Minibinder variants against a Planctomycetia DUF58 domain-containing protein

The binder covered a largely hydrophobic, helical surface of the target, a DUF58 domain-containing protein from Planctomycetia, and reached a cluster of arginines beside it. All structures and effects were computed, and none was measured experimentally.

Target sequence: MNWERSSAYRYLRFLWHFRFTTSGKWMVAGLMLSAMLGSASVETPIYQIFCALFAFFFIDRIVGYTMRPKIDVAYQFPDRTTAKESVQGTFKLDNQGRWTAYDVGVRFFRLPKNIEQPDVETTFGQIASGGSLRTTLRLKPNRRGLYTLPRPRAYSTFPFHLFRDGRSKSEALTLLVLPHFHPLVNRAESH

Starting binder: DEILEFIVKILTGDDGNKPFKLFVIIFLYFIASFDSDDDDEDERKSVKDFKKVLEKMLKDLFQ

Here is the predicted structure of the unmutated complex.
């Protein structure tokens, strides 16, 4: 289908790696397994499992889409960072939608390969309509360099923490990572 | 991960389980429809292209 890495394959990767939570990925695996076994057999227990999983997922999608937030993201990271040490960025999330946003988080999709986001499943509670939330998020660069961070995306995992819903506006930033200093040079404490 | 590779294999392969392939296509189309109204034009294009690919796969399945 997509061995040329077309736009369609890029969306499928976005869907799988960003939109689905870890729990959501296991739900999809269960749906596909039960569908595959059910198509080969019409035994009642397999059919009942599939229907229960699908109904649960369907409800999550309807409620999540209906209450999906529209969140503007403004953020800052320090101008200089050190390799192999976590850096914290400050984030301001402004809810522009009509609904209170529950279980709100923010996350990057397609970070440069030497940058990790250790807090990928962290959520920050709720943001009332027209309100804002200030929070922090950590990134861990593993190698020195100048990196372009993709725009962060705000989302909600309400109600069942299966899918990351939401629309967000944000901008990309550049992150400068300096070489890691060895701990051979200790800070002198005179007293 | 491995599950994503399995999904791609089902969509691109000539699998003997056509009802399962049909389910996968409809499932992905349903999920993609929730992203069709994104404010970012590049993302709307990606969603439209993905949906078009699924529509073509669906038509080919019934040929």
């Amino acid at each position: 289908m997509n061995w040329e890495r077309s736009s369609a394959y890029r969306y499928l990767r976005f869907l799988w790696h960003f939109r689905f939570t870890t729990s959501g990925k296991w739900m999809v695996a269960g749906l596909m397994l039960s569908a595959m076994l059910g198509s080969a057999s019409v035994e009642t227990p397999i059919y009942q499992i599939f229907c229960a999983l699908f109904a649960f997922f369907f409800i999550d999608r309807i409620v999540g889409y209906t209450m999906r937030p529209k969140i503007d993201v403004a953020y800052q990271f320090p101008d200089r960072t050190t390799a192999k040490e976590s850096v914290q960025g400050t984030f301001k999330l402004d809810n522009q939608g009509r609904w209170t946003a529950y279980d709100v988080g923010v996350r990057f999709f397609r970070l440069p390969k030497n940058i990790e986001q250790p807090d990928v499943e962290t959520t920050f509670g709720q943001i009332a309509s027209g309100g804002s939330l200030r929070t922090t998020l950590r990134l861990k660069p593993n190698r020195r360099g100048l990196y372009t961070l993709p725009r962060p995306r705000a989302y909600s995992t309400f109600p069942f923490h299966l899918f990351r819903d939401g629309r967000s506006k944000s901008e990309a930033l550049t992150l400068l990572v300096l070489p890691h200093f060895h701990p051979l040079v200790n800070r002198a404490e005179s007293h | 991960d491995e599950i994503l590779e399995f999904i791609v294999k089902i969509l691109t392969g000539d699998d003997g389980n056509k009802p399962f392939k049909l389910f996968v296509i409809i499932f992905l189309y349903f999920i993609a429809s929730f992203d069709s109204d994104d404010d970012d034009e590049d993302e709307r294009k990606s969603v439209k292209d993905f949906k078009k690919v699924l529509e073509k796969m669906l038509k080919d399945l019934f040929q």

The 63-residue binder had three helices, with an acidic loop between the second and third. Each variant was compared with the template, the best design up to that point. Throughout, replaced residues belong to the binder and their contact partners to the target.

1. I3F, F20Y and F50V changed Ile3, which touched target Trp16; Phe20, which lay on Met32, Ala35 and Met36; and Phe50, which met Ala8, Tyr11 and Leu12. The variant was predicted to be deleterious. Phe3 additionally reached target Val28 and Met32, and Tyr20 hydrogen-bonded to the Met32 backbone. Val50, however, no longer reached Leu12, and this thinner packing may have outweighed the additions.

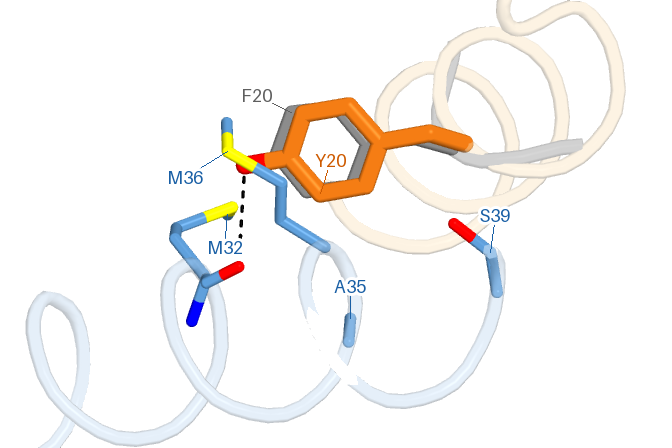
F20Y beside target Met32, Ala35, Met36 and Ser39, with the old side chain gray, the new one orange and target residues blue. The close-ups each come from a single predicted structure, whose polar contacts are dashed; the text follows the consensus of the predictions, so the two can differ.

2. D37Y and D40G replaced loop aspartates that formed salt bridges with target Arg68 and Arg151, respectively. Predicted affinity was lower. Tyr37 only grazed Arg167, and Gly40 had no consistent partner. Removing negative charge beside the target's arginines probably contributed.

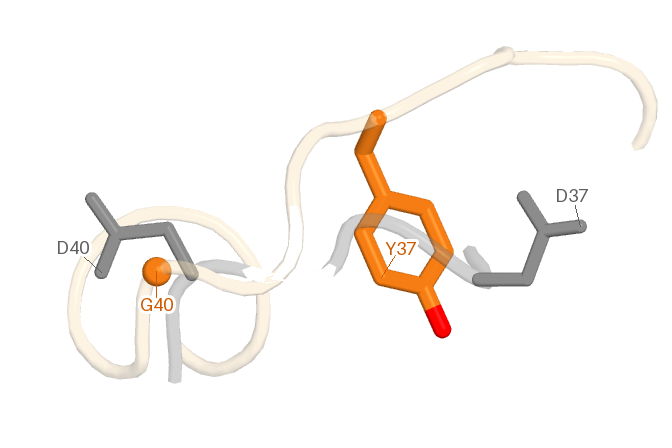
D37Y and D40G, with the old binder laid onto the new pose and no target residue near enough to draw.

3. F27L and F50S replaced Phe27, which rested on target Val28, Leu31 and Phe57, and Phe50, which covered Ala8, Tyr11 and Leu12. The result was a predicted loss. The binder could not be placed reliably, so new contacts were unknown. Shrinking both aromatic side chains plausibly left too little hydrophobic surface to anchor it.

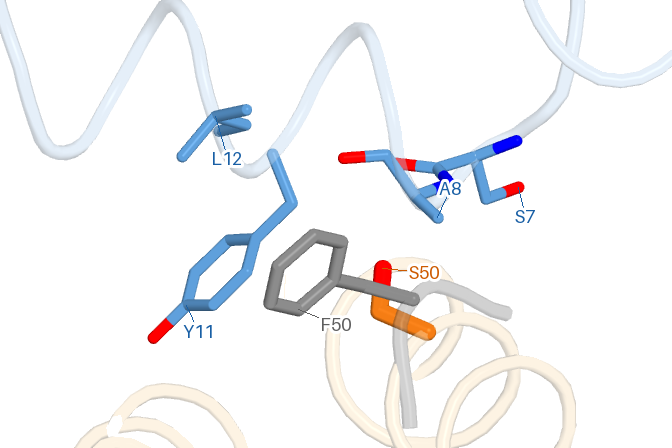
F50S with target Ser7, Ala8, Tyr11 and Leu12.

4. S46W and D49Q altered the third helix, where Ser46 brushed target Ser7 and Tyr11, and Asp49 hydrogen-bonded to Ser7. The pair was predicted to be neutral, and the template stayed. Trp46 spread across Ser7, Arg10, Tyr11 and Phe14, while Gln49 touched Ser7 without the hydrogen bond. Added packing and lost bonding may have cancelled.

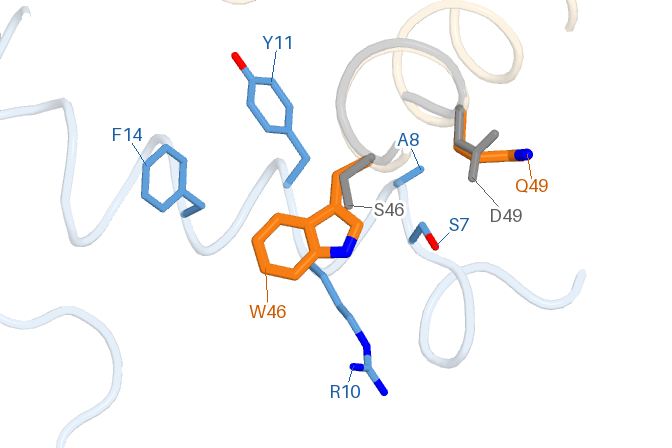
S46W and D49Q with target Ser7, Ala8, Arg10, Tyr11 and Phe14.

5. L28T, F30D and F34H replaced Leu28, in marginal contact with target Leu12 and Leu15; Phe30, against Phe58 and Arg61; and Phe34, against Arg61 and Tyr65, with a backbone hydrogen bond to Arg68. The combination was predicted to be severely damaging. No dependable binding arrangement emerged. Making all three positions more polar probably disrupted hydrophobic packing along the second helix and just beyond it.

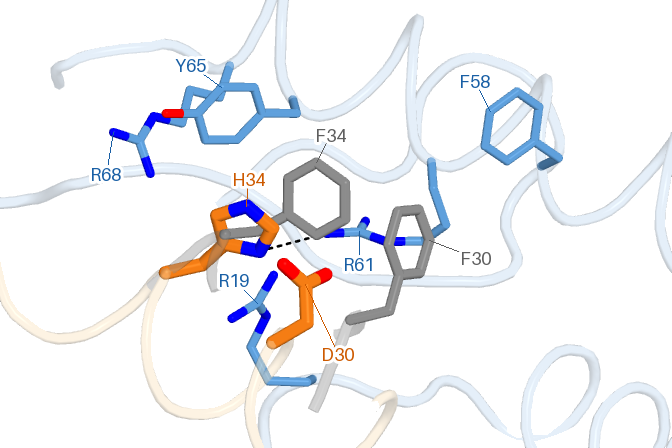
F34H and F30D with target Arg19, Phe58, Arg61, Tyr65 and Arg68.

6. T12D and E43I changed Thr12, which scarcely reached target Met1, and Glu43, which formed salt bridges with Arg151 and Arg153. This variant was predicted to be beneficial and became the template. Asp12 had no persistent contact, while Ile43 settled against target Phe14. Binder Asp38 now paired with Arg19 and Arg153, and Asp40 with Arg153. The loop apparently kept the arginines engaged while position 43 added hydrophobic contact, though neither replacement was tested alone.

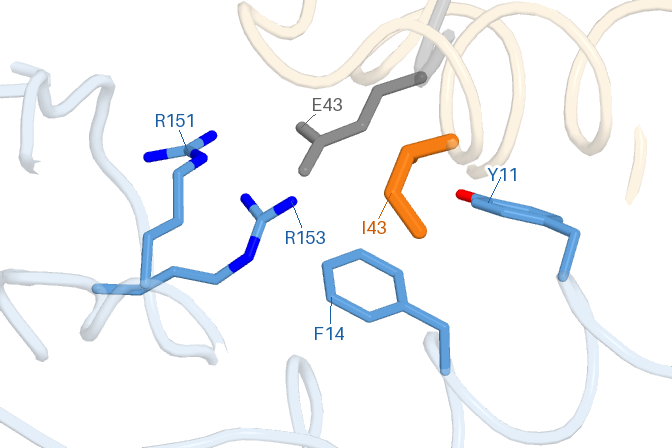
E43I with target Tyr11, Phe14, Arg151 and Arg153.

7. D37N, D39F and F50W replaced the aspartates paired with target Arg68 and Arg167, along with the phenylalanine on Ala8, Tyr11 and Leu12. Predicted affinity was much lower. Asn37 had no lasting partner, and Phe39 leaned on Arg167 without a salt bridge. Trp50 kept the old contacts and added target Trp3. The lost charge pairs were a likely cause, although the larger ring may also have fitted poorly.

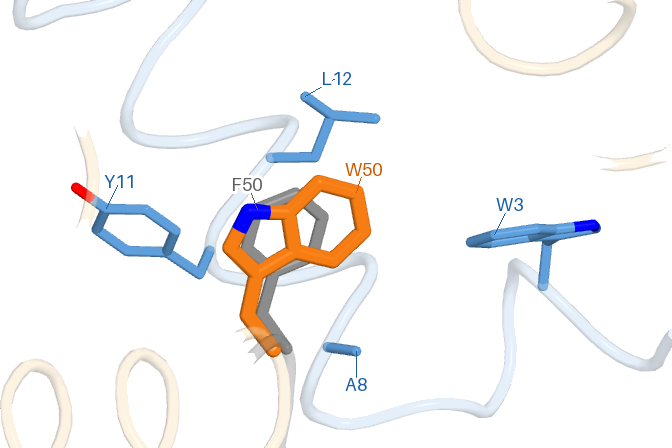
F50W with target Trp3, Ala8, Tyr11 and Leu12.

8. I3M, S36D and V47R changed Ile3 on target Trp16, Ser36 with no regular partner, and Val47 on Tyr11. A predicted gain followed, and all three were carried forward. Met3 touched both Trp16 and Ala29, Asp36 formed salt bridges with Arg68 and Arg167, and Arg47 stayed against Tyr11. The extra carboxylate among the arginines offered a plausible explanation, perhaps helped by methionine's longer reach.

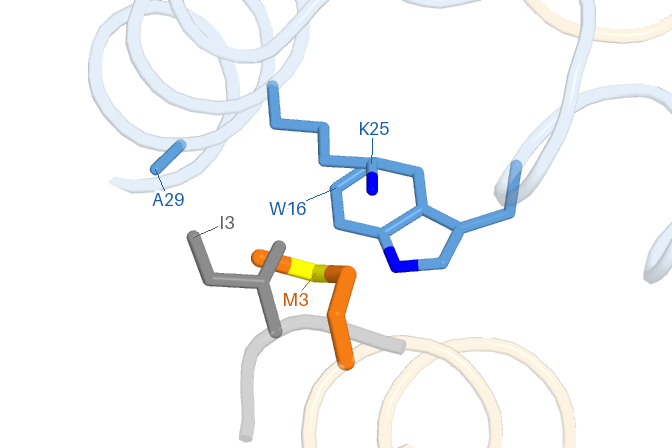
I3M with target Trp16, Lys25 and Ala29.

9. V24E and F50Y replaced Val24, which touched target Met32, and Phe50, seated on Ala8, Tyr11 and Leu12. They were predicted to be strongly deleterious. Both new residues kept the same partners, so the contacts alone did not explain the result. Burying a carboxylate or a hydroxyl against nonpolar surface may have been costly.

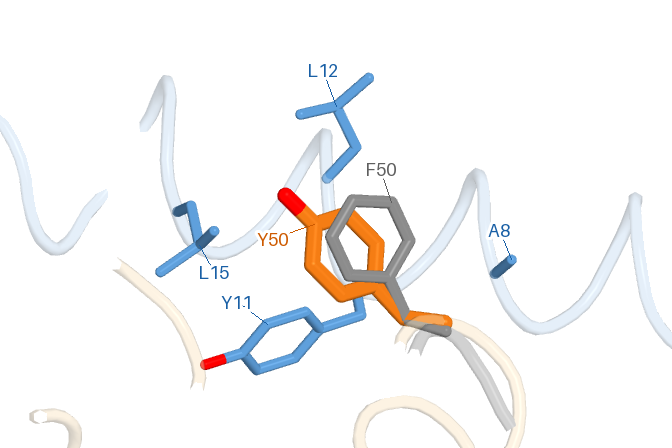
F50Y with target Ala8, Tyr11, Leu12 and Leu15.

10. N17L and A32R replaced Asn17, hydrogen-bonded to target Ser39, and Ala32, which sat against Tyr11. The predicted loss was large. Leu17 made no stable contact, and Arg32 remained on Tyr11. Binder Val8, Leu11 and Asp12 lost the contacts they had by then acquired with target Trp3. A long, charged side chain in an alanine's space may have disturbed the fit.

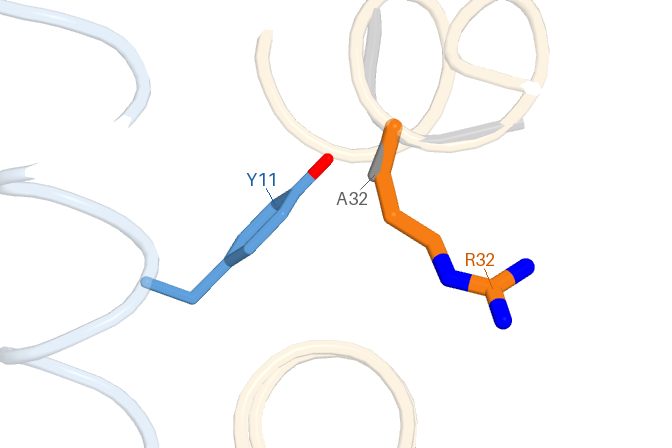
A32R with target Tyr11.

11. L28K, D36S and I43V changed Leu28, lightly touching target Leu12; Asp36, paired with Arg68 and Arg167; and Ile43, on Phe14. Predicted affinity fell sharply. The binder shifted, and its Met3 left target Trp16 and Ala29. Lys28 found no consistent partner, Ser36 formed no salt bridges, and Val43 touched Tyr11 and Phe14. Both the missing carboxylate and a new charge near hydrophobic surface could have contributed.

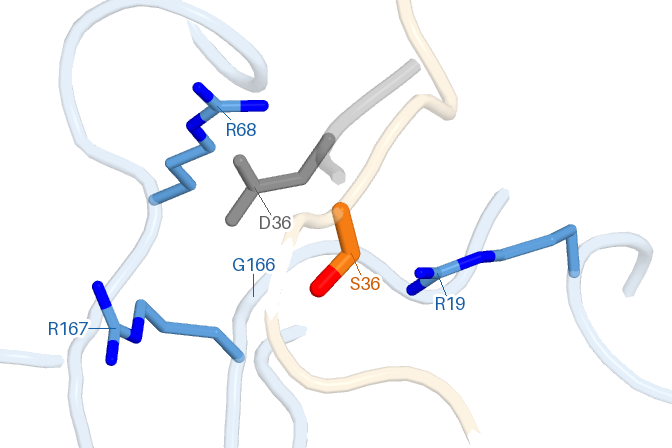
D36S with target Arg19, Arg68, Gly166 and Arg167.

12. D12A, F34H and D38H replaced Asp12, now hydrogen-bonded to target Trp3; Phe34, on Ile62 and Tyr65 with a backbone hydrogen bond to Arg61; and Asp38, paired with Arg151 and Arg153. The set was predicted to be damaging. Ala12 hardly reached Trp3, His34 retained only Tyr65, and His38 lay against Arg167. Each position gave up interactions, so the cost may have been shared.

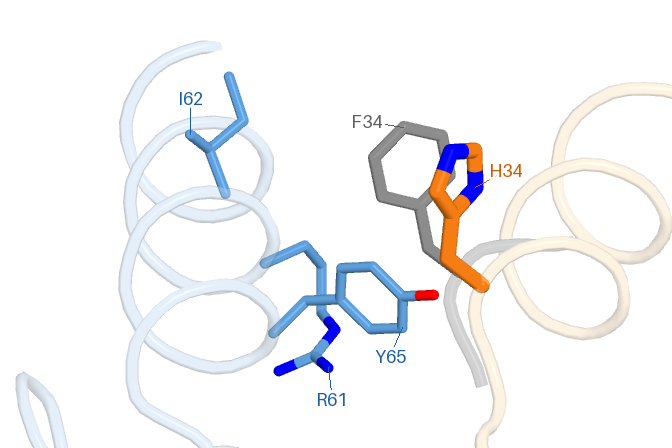
F34H with target Arg61, Ile62 and Tyr65.

13. F20I and R47K changed Phe20, on target Met32, Ala35 and Met36, and Arg47, on Tyr11. Both were predicted to be tolerated together, and the template was unchanged. Ile20 kept Ala35 and Met36, while Lys47 kept Tyr11. Binder Met3 picked up target Val28 and Met32, possibly compensating for the missing ring.

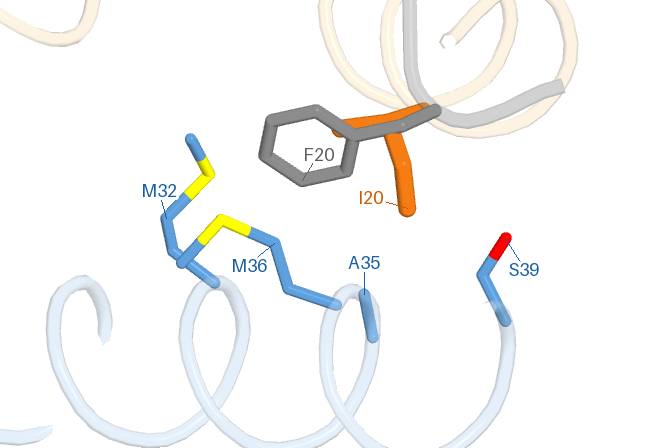
F20I with target Met32, Ala35, Met36 and Ser39.

14. F34P, D35H and D49Y replaced Phe34, beside target Arg61, Ile62 and Tyr65; Asp35, hydrogen-bonded to Tyr11 and paired with Arg19; and Asp49, hydrogen-bonded to Ser7. Predicted affinity was lower. Pro34 kept only Tyr65, His35 merely skimmed that residue, and Tyr49 touched Ser7 and Ala8 without hydrogen bonding. Because variant 4 had tolerated losing the Asp49 bond, the loop replacements seemed the likelier cause.

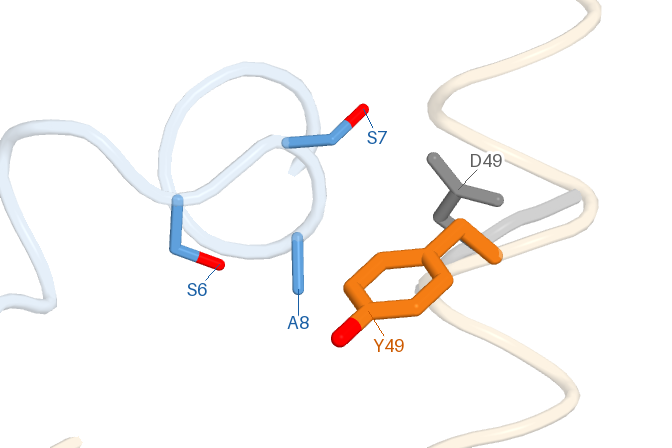
D49Y with target Ser6, Ser7 and Ala8.

15. L4P and D38E changed Leu4, against target Leu12, Arg13 and Trp16, and Asp38, paired with Arg151 and Arg153. The variant was predicted to be advantageous and became the template. Pro4 met Tyr9, Leu12 and Trp16, whereas Glu38 lost the salt bridges and only brushed Arg167. Binder Ile7 gained target Leu12, and Ile43 gained Tyr11. Proline is often accommodated in a helix's first turn, and closer hydrophobic packing may have outweighed the lost charge pairs.

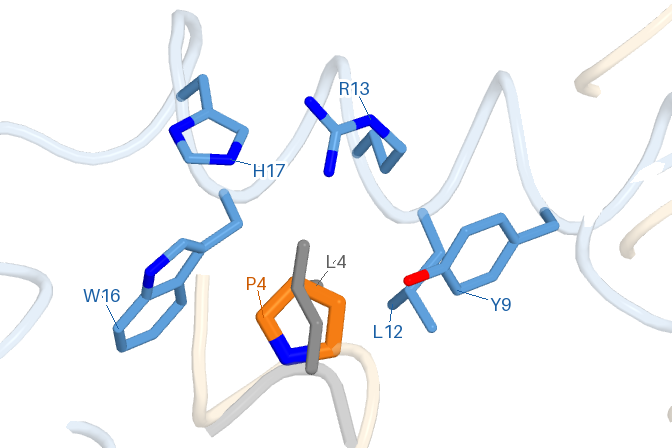
L4P with target Tyr9, Leu12, Arg13, Trp16 and His17.

16. D1S and F20V replaced Asp1, at the fringe of target His17, and Phe20, across Met32, Ala35 and Met36. Predicted affinity was essentially unchanged, and neither was kept. Ser1 grazed Trp16, and Val20 retained only Met36. As in variant 13, a smaller hydrophobic residue appeared sufficient at position 20.

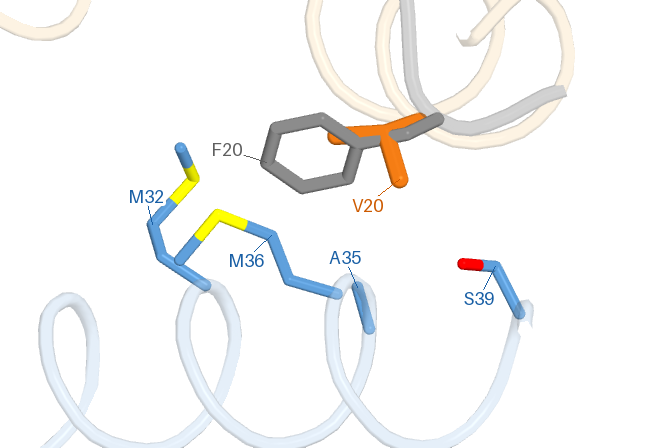
F20V with target Met32, Ala35, Met36 and Ser39.

17. N17S and D40Y changed Asn17, hydrogen-bonded to target Ser39, and Asp40, paired with Arg153. The effect was predicted to be neutral, leaving the template in place. Ser17 made only faint contact with Ser39. Tyr40 lay against Arg151 and Arg153 and hydrogen-bonded to the Pro152 backbone, perhaps making up for the salt bridge in a way glycine could not in variant 2.

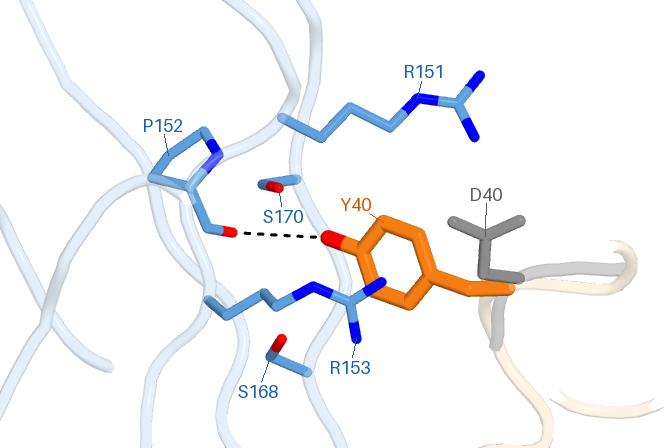
D40Y with target Arg151, Pro152, Arg153, Ser168 and Ser170.

Variant 15 was the best design overall, with a confidently modelled interface and predicted affinity far higher than at the start. It carried I3M, L4P, T12D, S36D, D38E, E43I and V47R.

Final binder: DEMPEFIVKILDGDDGNKPFKLFVIIFLYFIASFDDDEDDEDIRKSRKDFKKVLEKMLKDLFQ

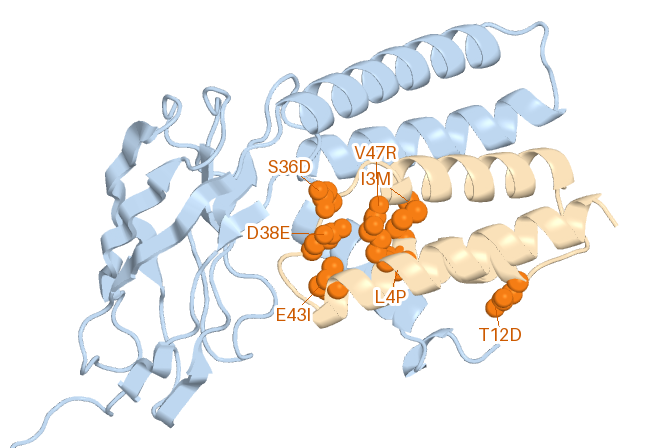
The final complex, with the target pale blue, the binder pale orange and side chains that differ from the start as orange spheres.

The predictions favored a broad hydrophobic face with an acidic loop alongside, although every variant combined replacements and individual preferences remained inferences. Binder Phe23, Val24, Phe27, Phe30 and Ile31 covered the target surface around Leu31, Met32, Ala35, Phe57 and Phe58. Binder Phe34 met target Ile62 and Tyr65, and binder Phe50 met Ala8, Tyr11 and Leu12; every variant replacing either gave a predicted loss. Nonpolar residues also suited positions 3 and 4, by target Trp16, and position 43, by Tyr11 and Phe14.

In the loop, the predictions favored aspartates at 35, 36, 37 and 39, facing target Arg19, Arg68, Arg153 and Arg167. Asp12 supplied a hydrogen bond to target Trp3. There was more latitude at position 20, which accepted smaller hydrophobic residues, and at 38, 40, 46 and 47. The changes to avoid, on these predictions, were polar or charged residues at 24, 28 and 30, a bulky charged residue at 32, and removal of several loop carboxylates at once.